# Antibody Fv variants against 5-hydroxyisourate hydrolase

The target is 5-hydroxyisourate hydrolase from Actinomycetes.

Target sequence: MTVSTHVLDSTVGRPATAVGVRLECAGDTVATGRTDADGRIPALPTPLEGVYRLVFDLDGRSGFYPEVVITFRVSDPAAHYHVPLLLSPFAYSTYRGS

Starting Fv, numbered sequentially along its heavy (H:) and light (L:) chains: VH: QVQLVQSGAEVKKPGASVKVSCKAFGYTFTSYALHWVRQAPGQGLEWVGWISPSYDDTNYAQKFQGRVTMTRDTSISTAYMELSRLRSDDTAVYYCARERGPSAYLVIWGQGTMVTVSS VL: DIQMTQSPSSVSASVGDRVTIACRASESIRRALNWYQQRPGKAPQLLIYAASSLQSGVPSRFSGSGSGTDFTLTINSLQPEDFATYYCQQYYDTPLTFGGGTKLEIK

Folding the sequences together gives this model.
Amino acid sequence: MTVSTHVLDSTVGRPATAVGVRLECAGDTVATGRTDADGRIPALPTPLEGVYRLVFDLDGRSGFYPEVVITFRVSDPAAHYHVPLLLSPFAYSTYRGS
Amino acid sequence: QVQLVQSGAEVKKPGASVKVSCKAFGYTFTSYALHWVRQAPGQGLEWVGWISPSYDDTNYAQKFQGRVTMTRDTSISTAYMELSRLRSDDTAVYYCARERGPSAYLVIWGQGTMVTVSS
Amino acid sequence: DIQMTQSPSSVSASVGDRVTIACRASESIRRALNWYQQRPGKAPQLLIYAASSLQSGVPSRFSGSGSGTDFTLTINSLQPEDFATYYCQQYYDTPLTFGGGTKLEIK
Repeated sequence: MTVSTHVLDSTVGRPATAVGVRLECAGDTVATGRTDADGRIPALPTPLEGVYRLVFDLDGRSGFYPEVVITFRVSDPAAHYHVPLLLSPFAYSTYRGS
Repeated sequence: QVQLVQSGAEVKKPGASVKVSCKAFGYTFTSYALHWVRQAPGQGLEWVGWISPSYDDTNYAQKFQGRVTMTRDTSISTAYMELSRLRSDDTAVYYCARERGPSAYLVIWGQGTMVTVSS
Repeated sequence: DIQMTQSPSSVSASVGDRVTIACRASESIRRALNWYQQRPGKAPQLLIYAASSLQSGVPSRFSGSGSGTDFTLTINSLQPEDFATYYCQQYYDTPLTFGGGTKLEIK
């Protein structure tokens, strides 16, 4: 169905706006998005079951992580998946939210 | 060859609307976001907003919010920017531009579309 | 909104000169800064991205530096084709914003 993300920049305690994100499945780009003023992409399409990759372009924003890739599985095509990125200077984390 | 080809110049009266097209060639249209940037005569560059061609996600600069609509038709690889309630200070060249990747590095630019708003 | 201030607004120089153009952001944008060249009557062309990375096909006489709020574009050994207007642009936050431009003219 869809995946959303939220990028938080813990360096300044604020959402990271204008972050480019590419969604891939089976080696193909399915969609691209860019985080809004709240650091969010509300929906990227996941029309099929499968393994997807969210590719975050952090060049110019993170000195250590020019790119982050989060691989996740879509098992229920009716579901919505929330896959946020918590970014720090030398660490990042992600989780499945709601 | 990757390129963006825009519609021709427009002359409009104040209060009218204009819709500028941007047709993409030589790449997978849905893989890259498109931006719209304008330049008033003798002035600098001003970002209007962007659209994801893979779905209807848009982001507009606040000064254009409520007056601009960005759309696309993926069947013909074409993006559109419509600006309503035109004023004389909307006179500008309007460019469409494609990102290099998922970042706002504008590497492929259309030739520009002059929009003139005059009585 | 993040304001981008370029200086100088214009500069006169000769072929072979070294020219430096400054760009200042109203708040830290880290390294999220691009430089564009615009020749008269043409669309802008990307020169530098992420403050210091040279876009493919751009001559090595162009270089960028800086982080945080202060950024510099340097052109070593000016060529006739370099006489144009140069713009910085931040992509750290929306709205994306450009500097006011620096017109580089032949002396």

Every structure and outcome here reflects how a prediction model sees the interface, and none is a laboratory measurement.

## Step 1: L:Arg30Gln and L:Tyr92Pro

With L:Arg30Gln and L:Tyr92Pro, predicted affinity falls sharply from the starting baseline. L:Arg30 forms a salt bridge with target Asp9 and lies against target Arg61, hydrogen-bonding to its backbone. The backbone of L:Tyr92 bonds to target Thr17 and Arg61. The variant cannot be placed reliably, but the lost charge and proline's backbone constraints are both plausible causes.

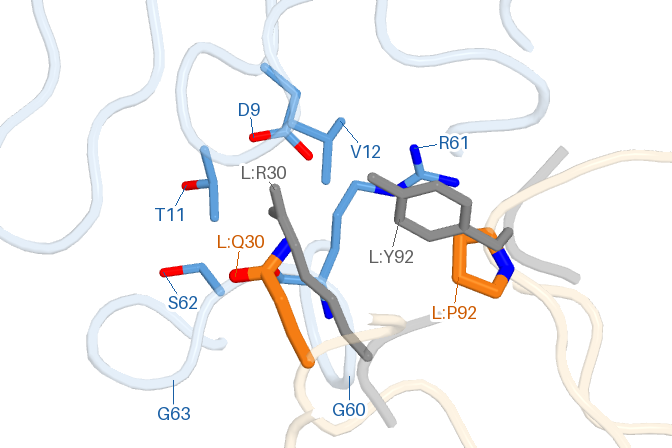
L:Arg30Gln and L:Tyr92Pro near target Asp9 and Arg61, with old side chains gray, new ones orange and target residues blue. Dashes in these pictures mark polar contacts in a single prediction; the discussion ignores those that don't recur across predictions.

## Step 2: H:Trp50Leu and L:Tyr49Val

H:Trp50Leu with L:Tyr49Val is computed to be roughly neutral. Leucine rests against target Arg34 as tryptophan does, suggesting that this contact does not require an aromatic ring. Framework residue L:Tyr49 only grazes target Asp59. Valine gives that up, while L:Arg31 gains a salt bridge to the same aspartate. Neither change is kept.

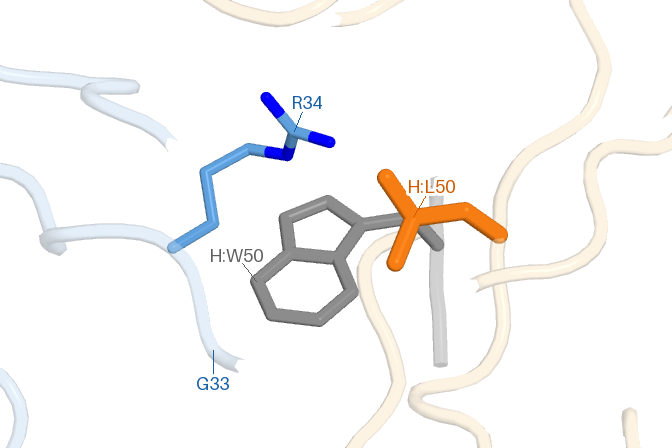
H:Trp50Leu beside target Gly33 and Arg34.

## Step 3: H:Trp50Leu and L:Thr94Arg

Pairing H:Trp50Leu with L:Thr94Arg is computed to be strongly unfavorable. No dependable bound structure emerges. Since the leucine is tolerated in step 2, suspicion falls on L:Thr94Arg. The threonine just reaches target Thr17 and Ala18, and a long, positive replacement may crowd them or repel nearby target Arg34.

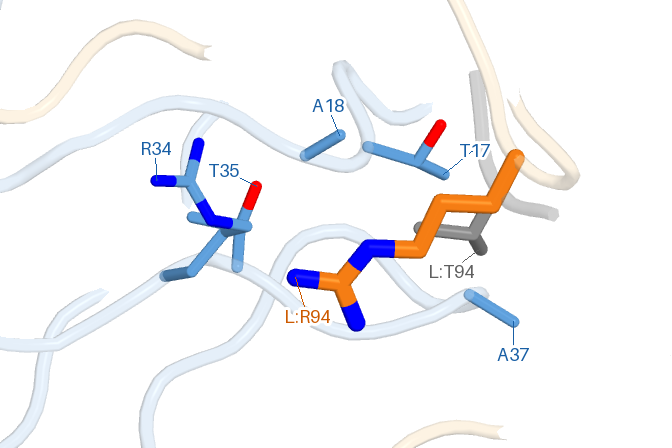
L:Thr94Arg with target Thr17, Ala18 and Arg34.

## Step 4: H:Tyr55Trp and L:Arg30Gly

When H:Tyr55Trp accompanies L:Arg30Gly, predicted affinity falls steeply. H:Tyr55 covers a nonpolar patch of target Ala31, Leu44 and Pro45, where tryptophan may be too bulky. Glycine removes the entire L:Arg30 side chain, and with it the means of pairing with target Asp9. The variant's binding mode is uncertain, and the two effects cannot be separated.

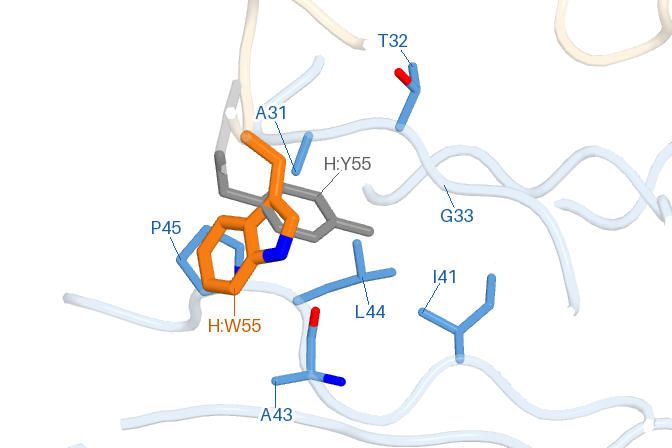
H:Tyr55Trp near target Ala31, Leu44 and Pro45.

## Step 5: H:Ser52Ile and H:Ala104Trp

The combination of H:Ser52Ile and H:Ala104Trp is computed to be unfavorable. H:Ser52 hydrogen-bonds to the backbone of target Thr32, which an isoleucine side chain cannot do. H:Ala104 sits at the edge of target Arg34, possibly without room for an indole ring. With no trustworthy structure of the variant, both explanations remain inferences.

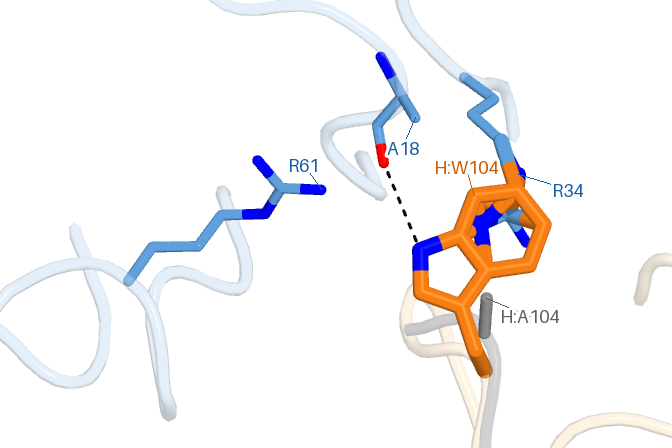
H:Ala104Trp among target Ala18, Arg34 and Arg61.

## Step 6: H:Tyr55Leu and L:Tyr92Glu

After H:Tyr55Leu and L:Tyr92Glu, predicted affinity falls, so the starting design remains the baseline. The new contacts are unresolved. Leucine retains nonpolar character for the patch around target Leu44, though with a different shape. Glutamate could in principle pair with target Arg61, but it removes the aromatic ring that lies against that residue. Either change may be responsible.

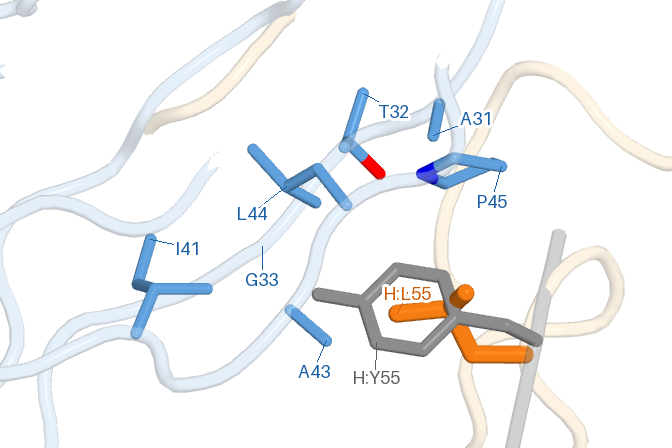
H:Tyr55Leu alongside target Ala31, Leu44 and Pro45.

## Step 7: H:Ala33Met and H:Pro102Ile

With H:Ala33Met and H:Pro102Ile, predicted affinity rises sharply, and both changes enter the baseline. H:Ala33 has no consistent contact, whereas methionine reaches target Thr32, Gly33 and Arg34. In CDR-H3, isoleucine preserves proline's contacts with target Gly20 and Asp57 and its backbone hydrogen bond to target Arg34. It also extends to target Val21, Arg22, Thr32 and Val55.

The gain probably comes from covering more of the target's strands with nonpolar side chains while keeping the existing polar bonds. How it divides between the two changes is unknown.

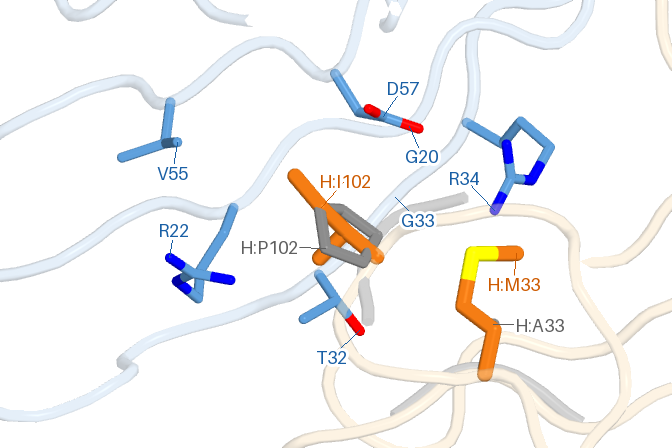
H:Pro102Ile and H:Ala33Met with target Gly20, Arg22, Thr32, Arg34 and Val55.

## Step 8: H:Met33Glu and L:Ala32Gln

On the new baseline, H:Met33Glu plus L:Ala32Gln is computed to be highly unfavorable. Glutamate forms a salt bridge with target Arg34 and bonds to the backbone of target Gly33, but its packing shrinks to that glycine. Glutamine trades alanine's backbone bond with target Gly60 for a bond to the backbone of target Asp59, and H:Ser52 gains one to target Thr32. These polar contacts may not repay the lost packing and the cost of removing water from polar groups.

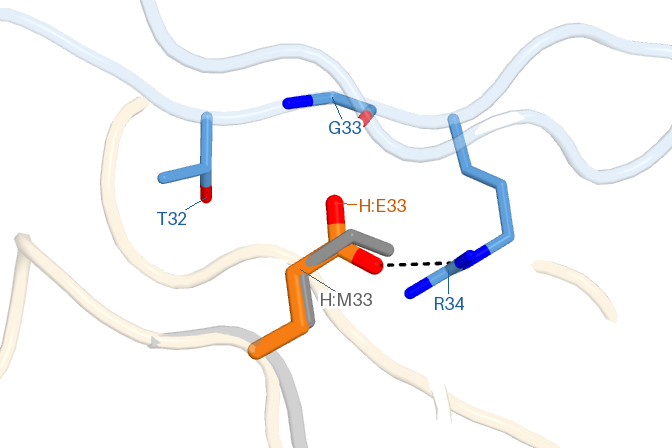
H:Met33Glu next to target Thr32, Gly33 and Arg34.

## Step 9: H:Met33Glu and L:Arg30Tyr

Combining H:Met33Glu with L:Arg30Tyr makes predicted affinity fall far below the baseline. Glutamate again pairs with target Arg34. Tyrosine spreads along target Gly60 to Gly63 and bonds to the latter's backbone, but the salt bridge to target Asp9 disappears, as does the bond from L:Tyr92 to target Thr17. Both H:Glu33 variants fare badly, which hints that methionine suits this site better, although neither isolates the change.

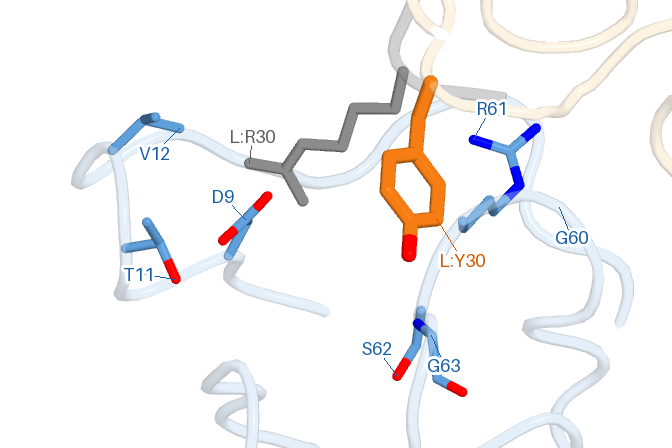
L:Arg30Tyr near target Asp9 and Gly60 through Gly63.

## Step 10: H:Ala104Pro and L:Tyr49Leu

Together, H:Ala104Pro and L:Tyr49Leu are computed to be unfavorable. Proline makes fuller contact with target Arg34 than alanine does, and leucine brushes target Asp59 much as tyrosine does. These contacts do not explain the loss, though proline might restrict the shape of CDR-H3.

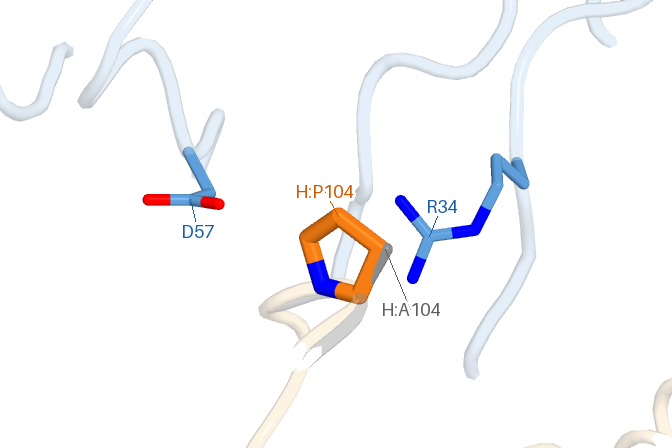
H:Ala104Pro with target Arg34 and Asp57.

## Step 11: H:Glu99Ile and H:Ala104Gln

H:Glu99Ile and H:Ala104Gln bring a large fall in predicted affinity. H:Glu99 forms a salt bridge with target Arg34, which several binder side chains surround. Isoleucine would leave that enclosed charge without its partner, and glutamine may add crowding. This reading is tentative because the variant has no well-defined placement.

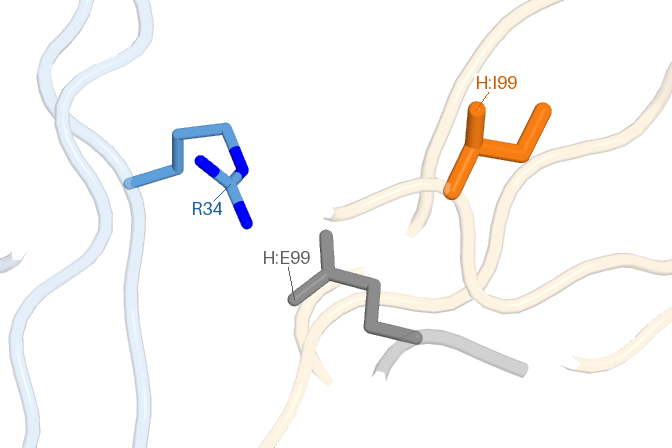
H:Glu99Ile near target Arg34, with the variant overlaid on the baseline's pose.

## Step 12: H:Ser31Asn and L:Leu96Phe

The pair H:Ser31Asn and L:Leu96Phe is computed to be favorable and is carried forward. Asparagine touches target Thr29 just as serine does. Phenylalanine reaches target Ala18 and Arg34, where leucine makes no lasting contact, so the ring may be filling a gap, although its effect is not isolated. Elsewhere, L:Arg31 gains a salt bridge to target Asp59, while L:Ala32 loses its packing against target Gly60 and L:Tyr92 its bond to target Thr17.

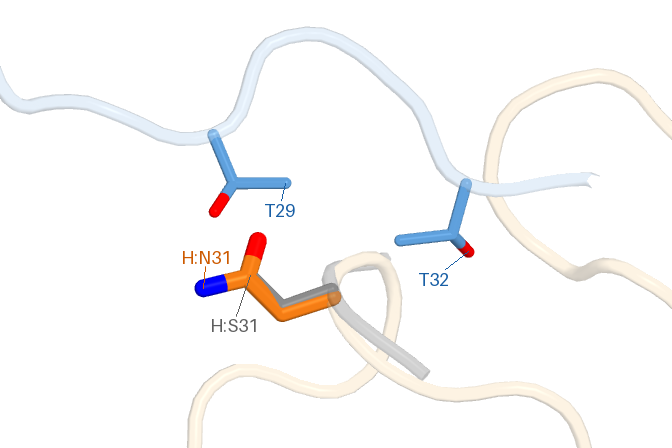
H:Ser31Asn beside target Thr29 and Thr32.

## Step 13: H:Asn31Tyr and H:Met33Ser

When H:Asn31Tyr is joined by H:Met33Ser, predicted affinity falls. Tyrosine keeps the contact with target Thr29, but serine loses methionine's hold on target Gly33 and Arg34. H:Tyr55 also loses a contact with target Gly33, and the salt bridge from L:Arg31 to target Asp59 goes. The result again fits a preference for a long nonpolar side chain at H:33.

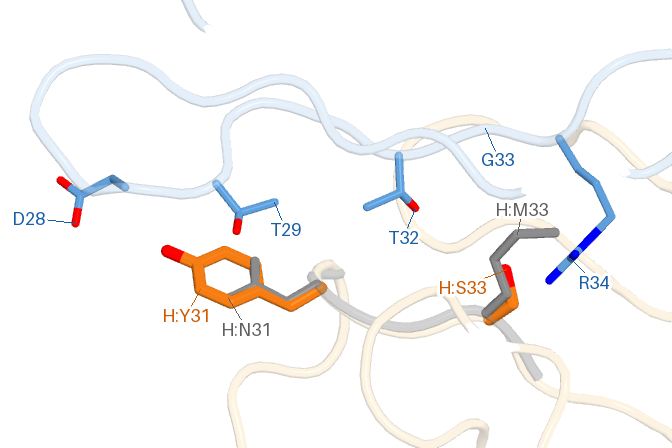
H:Asn31Tyr and H:Met33Ser with target Thr29, Gly33 and Arg34.

## Step 14: H:Tyr55Ile and L:Asp93Ser

After H:Tyr55Ile and L:Asp93Ser, predicted affinity rises, and this variant becomes the baseline. Isoleucine retains tyrosine's contact with target Leu44 but drops the one with target Gly33. Serine gives up aspartate's hydrogen bond to target Thr17 and only skims that residue and target Ala18. The contacts alone do not account for the gain. A compact branched side chain may fit better, or removing a charge may make the interface easier to bury.

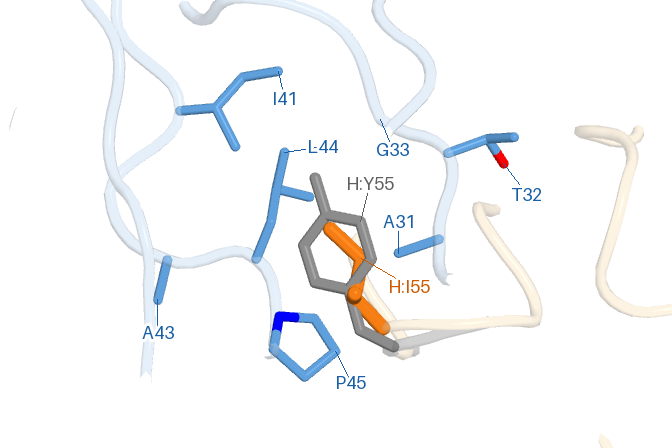
H:Tyr55Ile near target Gly33, Leu44 and Pro45.

## Step 15: L:Tyr49Asn and L:Tyr91Phe

L:Tyr49Asn and L:Tyr91Phe leave predicted affinity about level, and the baseline stands. Asparagine, like tyrosine, has only marginal contact with target Asp59. Phenylalanine loses the hydrogen bond from L:Tyr91 to that residue's backbone but keeps its own backbone bond to target Arg61. The hydroxyl therefore appears dispensable.

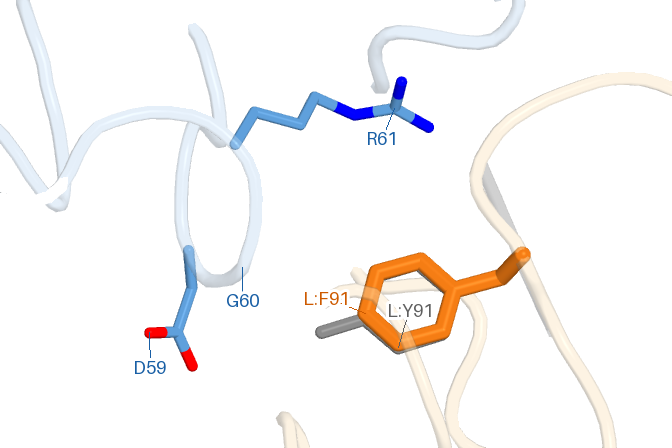
L:Tyr91Phe alongside target Asp59, Gly60 and Arg61.

## Step 16: L:Arg30Lys and L:Phe96Val

Introducing L:Arg30Lys with L:Phe96Val is computed to be unfavorable. Lysine maintains the contacts with target Arg61 but, despite its positive charge, misses the salt bridge to target Asp9, perhaps for lack of arginine's reach and broad tip. Valine loses the ring's contacts with target Ala18 and Arg34. Either loss could contribute.

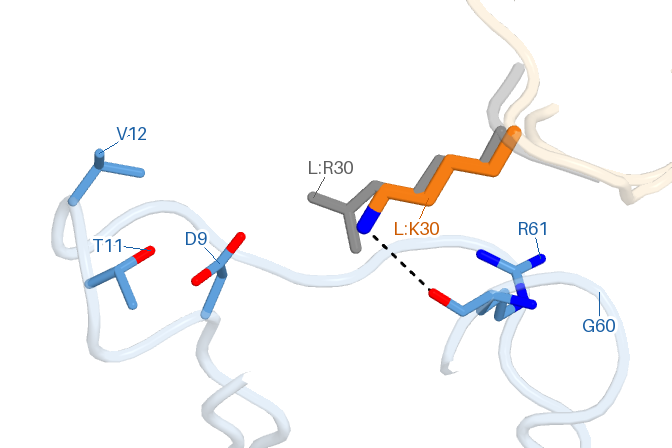
L:Arg30Lys with target Asp9, Gly60 and Arg61.

## Step 17: H:Ser54Phe and H:Glu99Asp

With H:Ser54Phe and H:Glu99Asp, predicted affinity falls a long way. Phenylalanine touches target Val30 and Ala31 but lacks serine's bond to the backbone of target Thr32. H:Ser52 loses its bond to that backbone too, H:Ile55 leaves target Leu44, and L:Phe96 leaves target Arg34. The pattern suggests that the bulky ring displaces CDR-H2. Aspartate keeps the salt bridge to target Arg34, although its shorter reach may also disturb the fit.

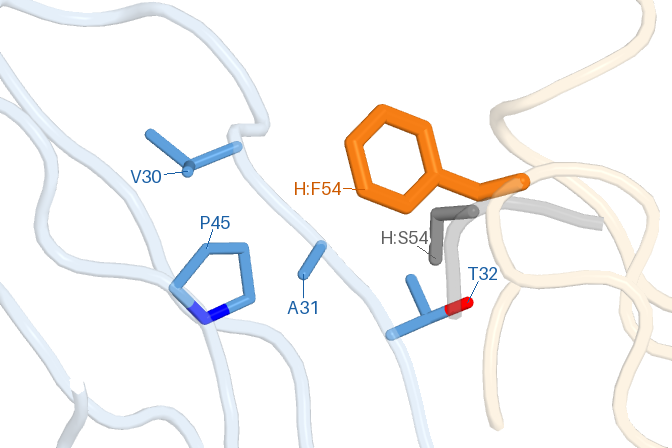
H:Ser54Phe beside target Val30, Ala31 and Thr32.

## Step 18: H:Glu99Arg and H:Tyr105His

H:Glu99Arg together with H:Tyr105His is computed to be very unfavorable. Arginine replaces the acidic partner of target Arg34 with a like charge, probably turning attraction into repulsion. Histidine may also be too short to preserve the hydrogen bond from H:Tyr105 to target Asp59. The modelled complex is too uncertain to confirm either effect.

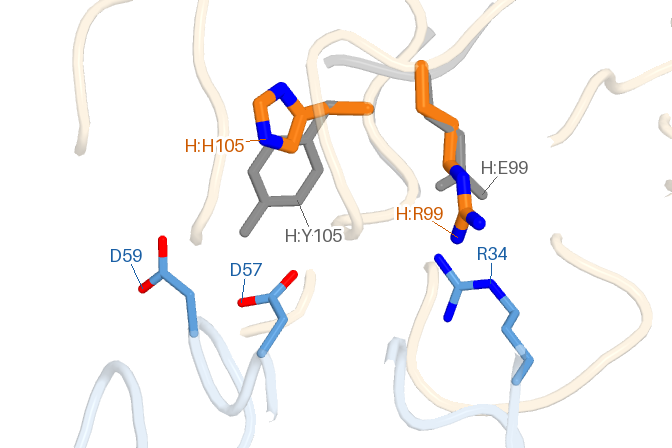
H:Glu99Arg and H:Tyr105His near target Arg34, Asp57 and Asp59.

## The resulting design

The best design is the step 14 variant, whose predicted affinity is far above the start's and whose interface is modelled with confidence. It carries H:Ser31Asn, H:Ala33Met, H:Tyr55Ile, H:Pro102Ile, L:Asp93Ser and L:Leu96Phe.

Final sequence: VH: QVQLVQSGAEVKKPGASVKVSCKAFGYTFTNYMLHWVRQAPGQGLEWVGWISPSIDDTNYAQKFQGRVTMTRDTSISTAYMELSRLRSDDTAVYYCARERGISAYLVIWGQGTMVTVSS VL: DIQMTQSPSSVSASVGDRVTIACRASESIRRALNWYQQRPGKAPQLLIYAASSLQSGVPSRFSGSGSGTDFTLTINSLQPEDFATYYCQQYYSTPFTFGGGTKLEIK

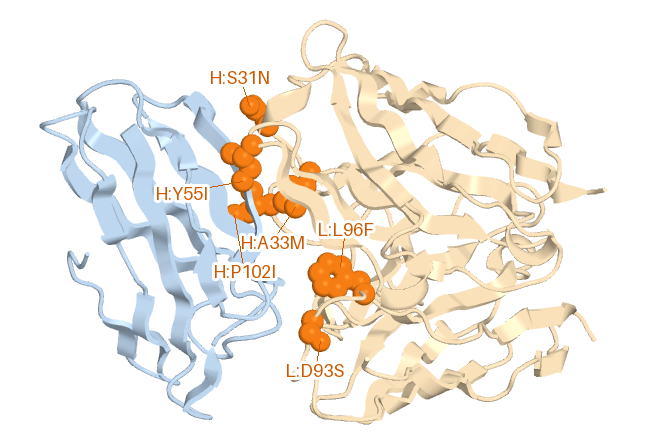
The whole final complex, with the target pale blue, the binder pale orange and side chains that differ from the start as orange spheres.

## What the predictions favor

The predictions favor a binder that surrounds target Arg34 and covers the neighboring strands. That means glutamate at H:99 for the salt bridge, with methionine at H:33, isoleucine at H:102 and phenylalanine at L:96 for packing. H:50 appears to accept either tryptophan or leucine. Small hydroxyl side chains at H:52 and H:54 suit the backbone of target Thr32, and isoleucine at H:55 suits target Leu44.

On the target's loops, the favored arrangement has arginine at L:30 linking target Asp9 and Arg61. The backbones of L:31 and L:32 bond to target Gly60, those of L:91 and L:92 to target Arg61, and H:Tyr105 bonds to target Asp59. The tyrosine at L:49, the hydroxyl at L:91 and the acid at L:93 seem unnecessary.

Because the changes come in pairs, preferences at single positions are inferred. Within that limit, the predictions argue against replacing L:Arg30 or L:Tyr92, removing or reversing the charge at H:99, and putting a short or acidic residue at H:33. They also disfavor bulk at H:52, H:54 or H:104 and arginine at L:94. Overall, they reward added nonpolar coverage that leaves the salt bridges to target Arg34 and Asp9 intact.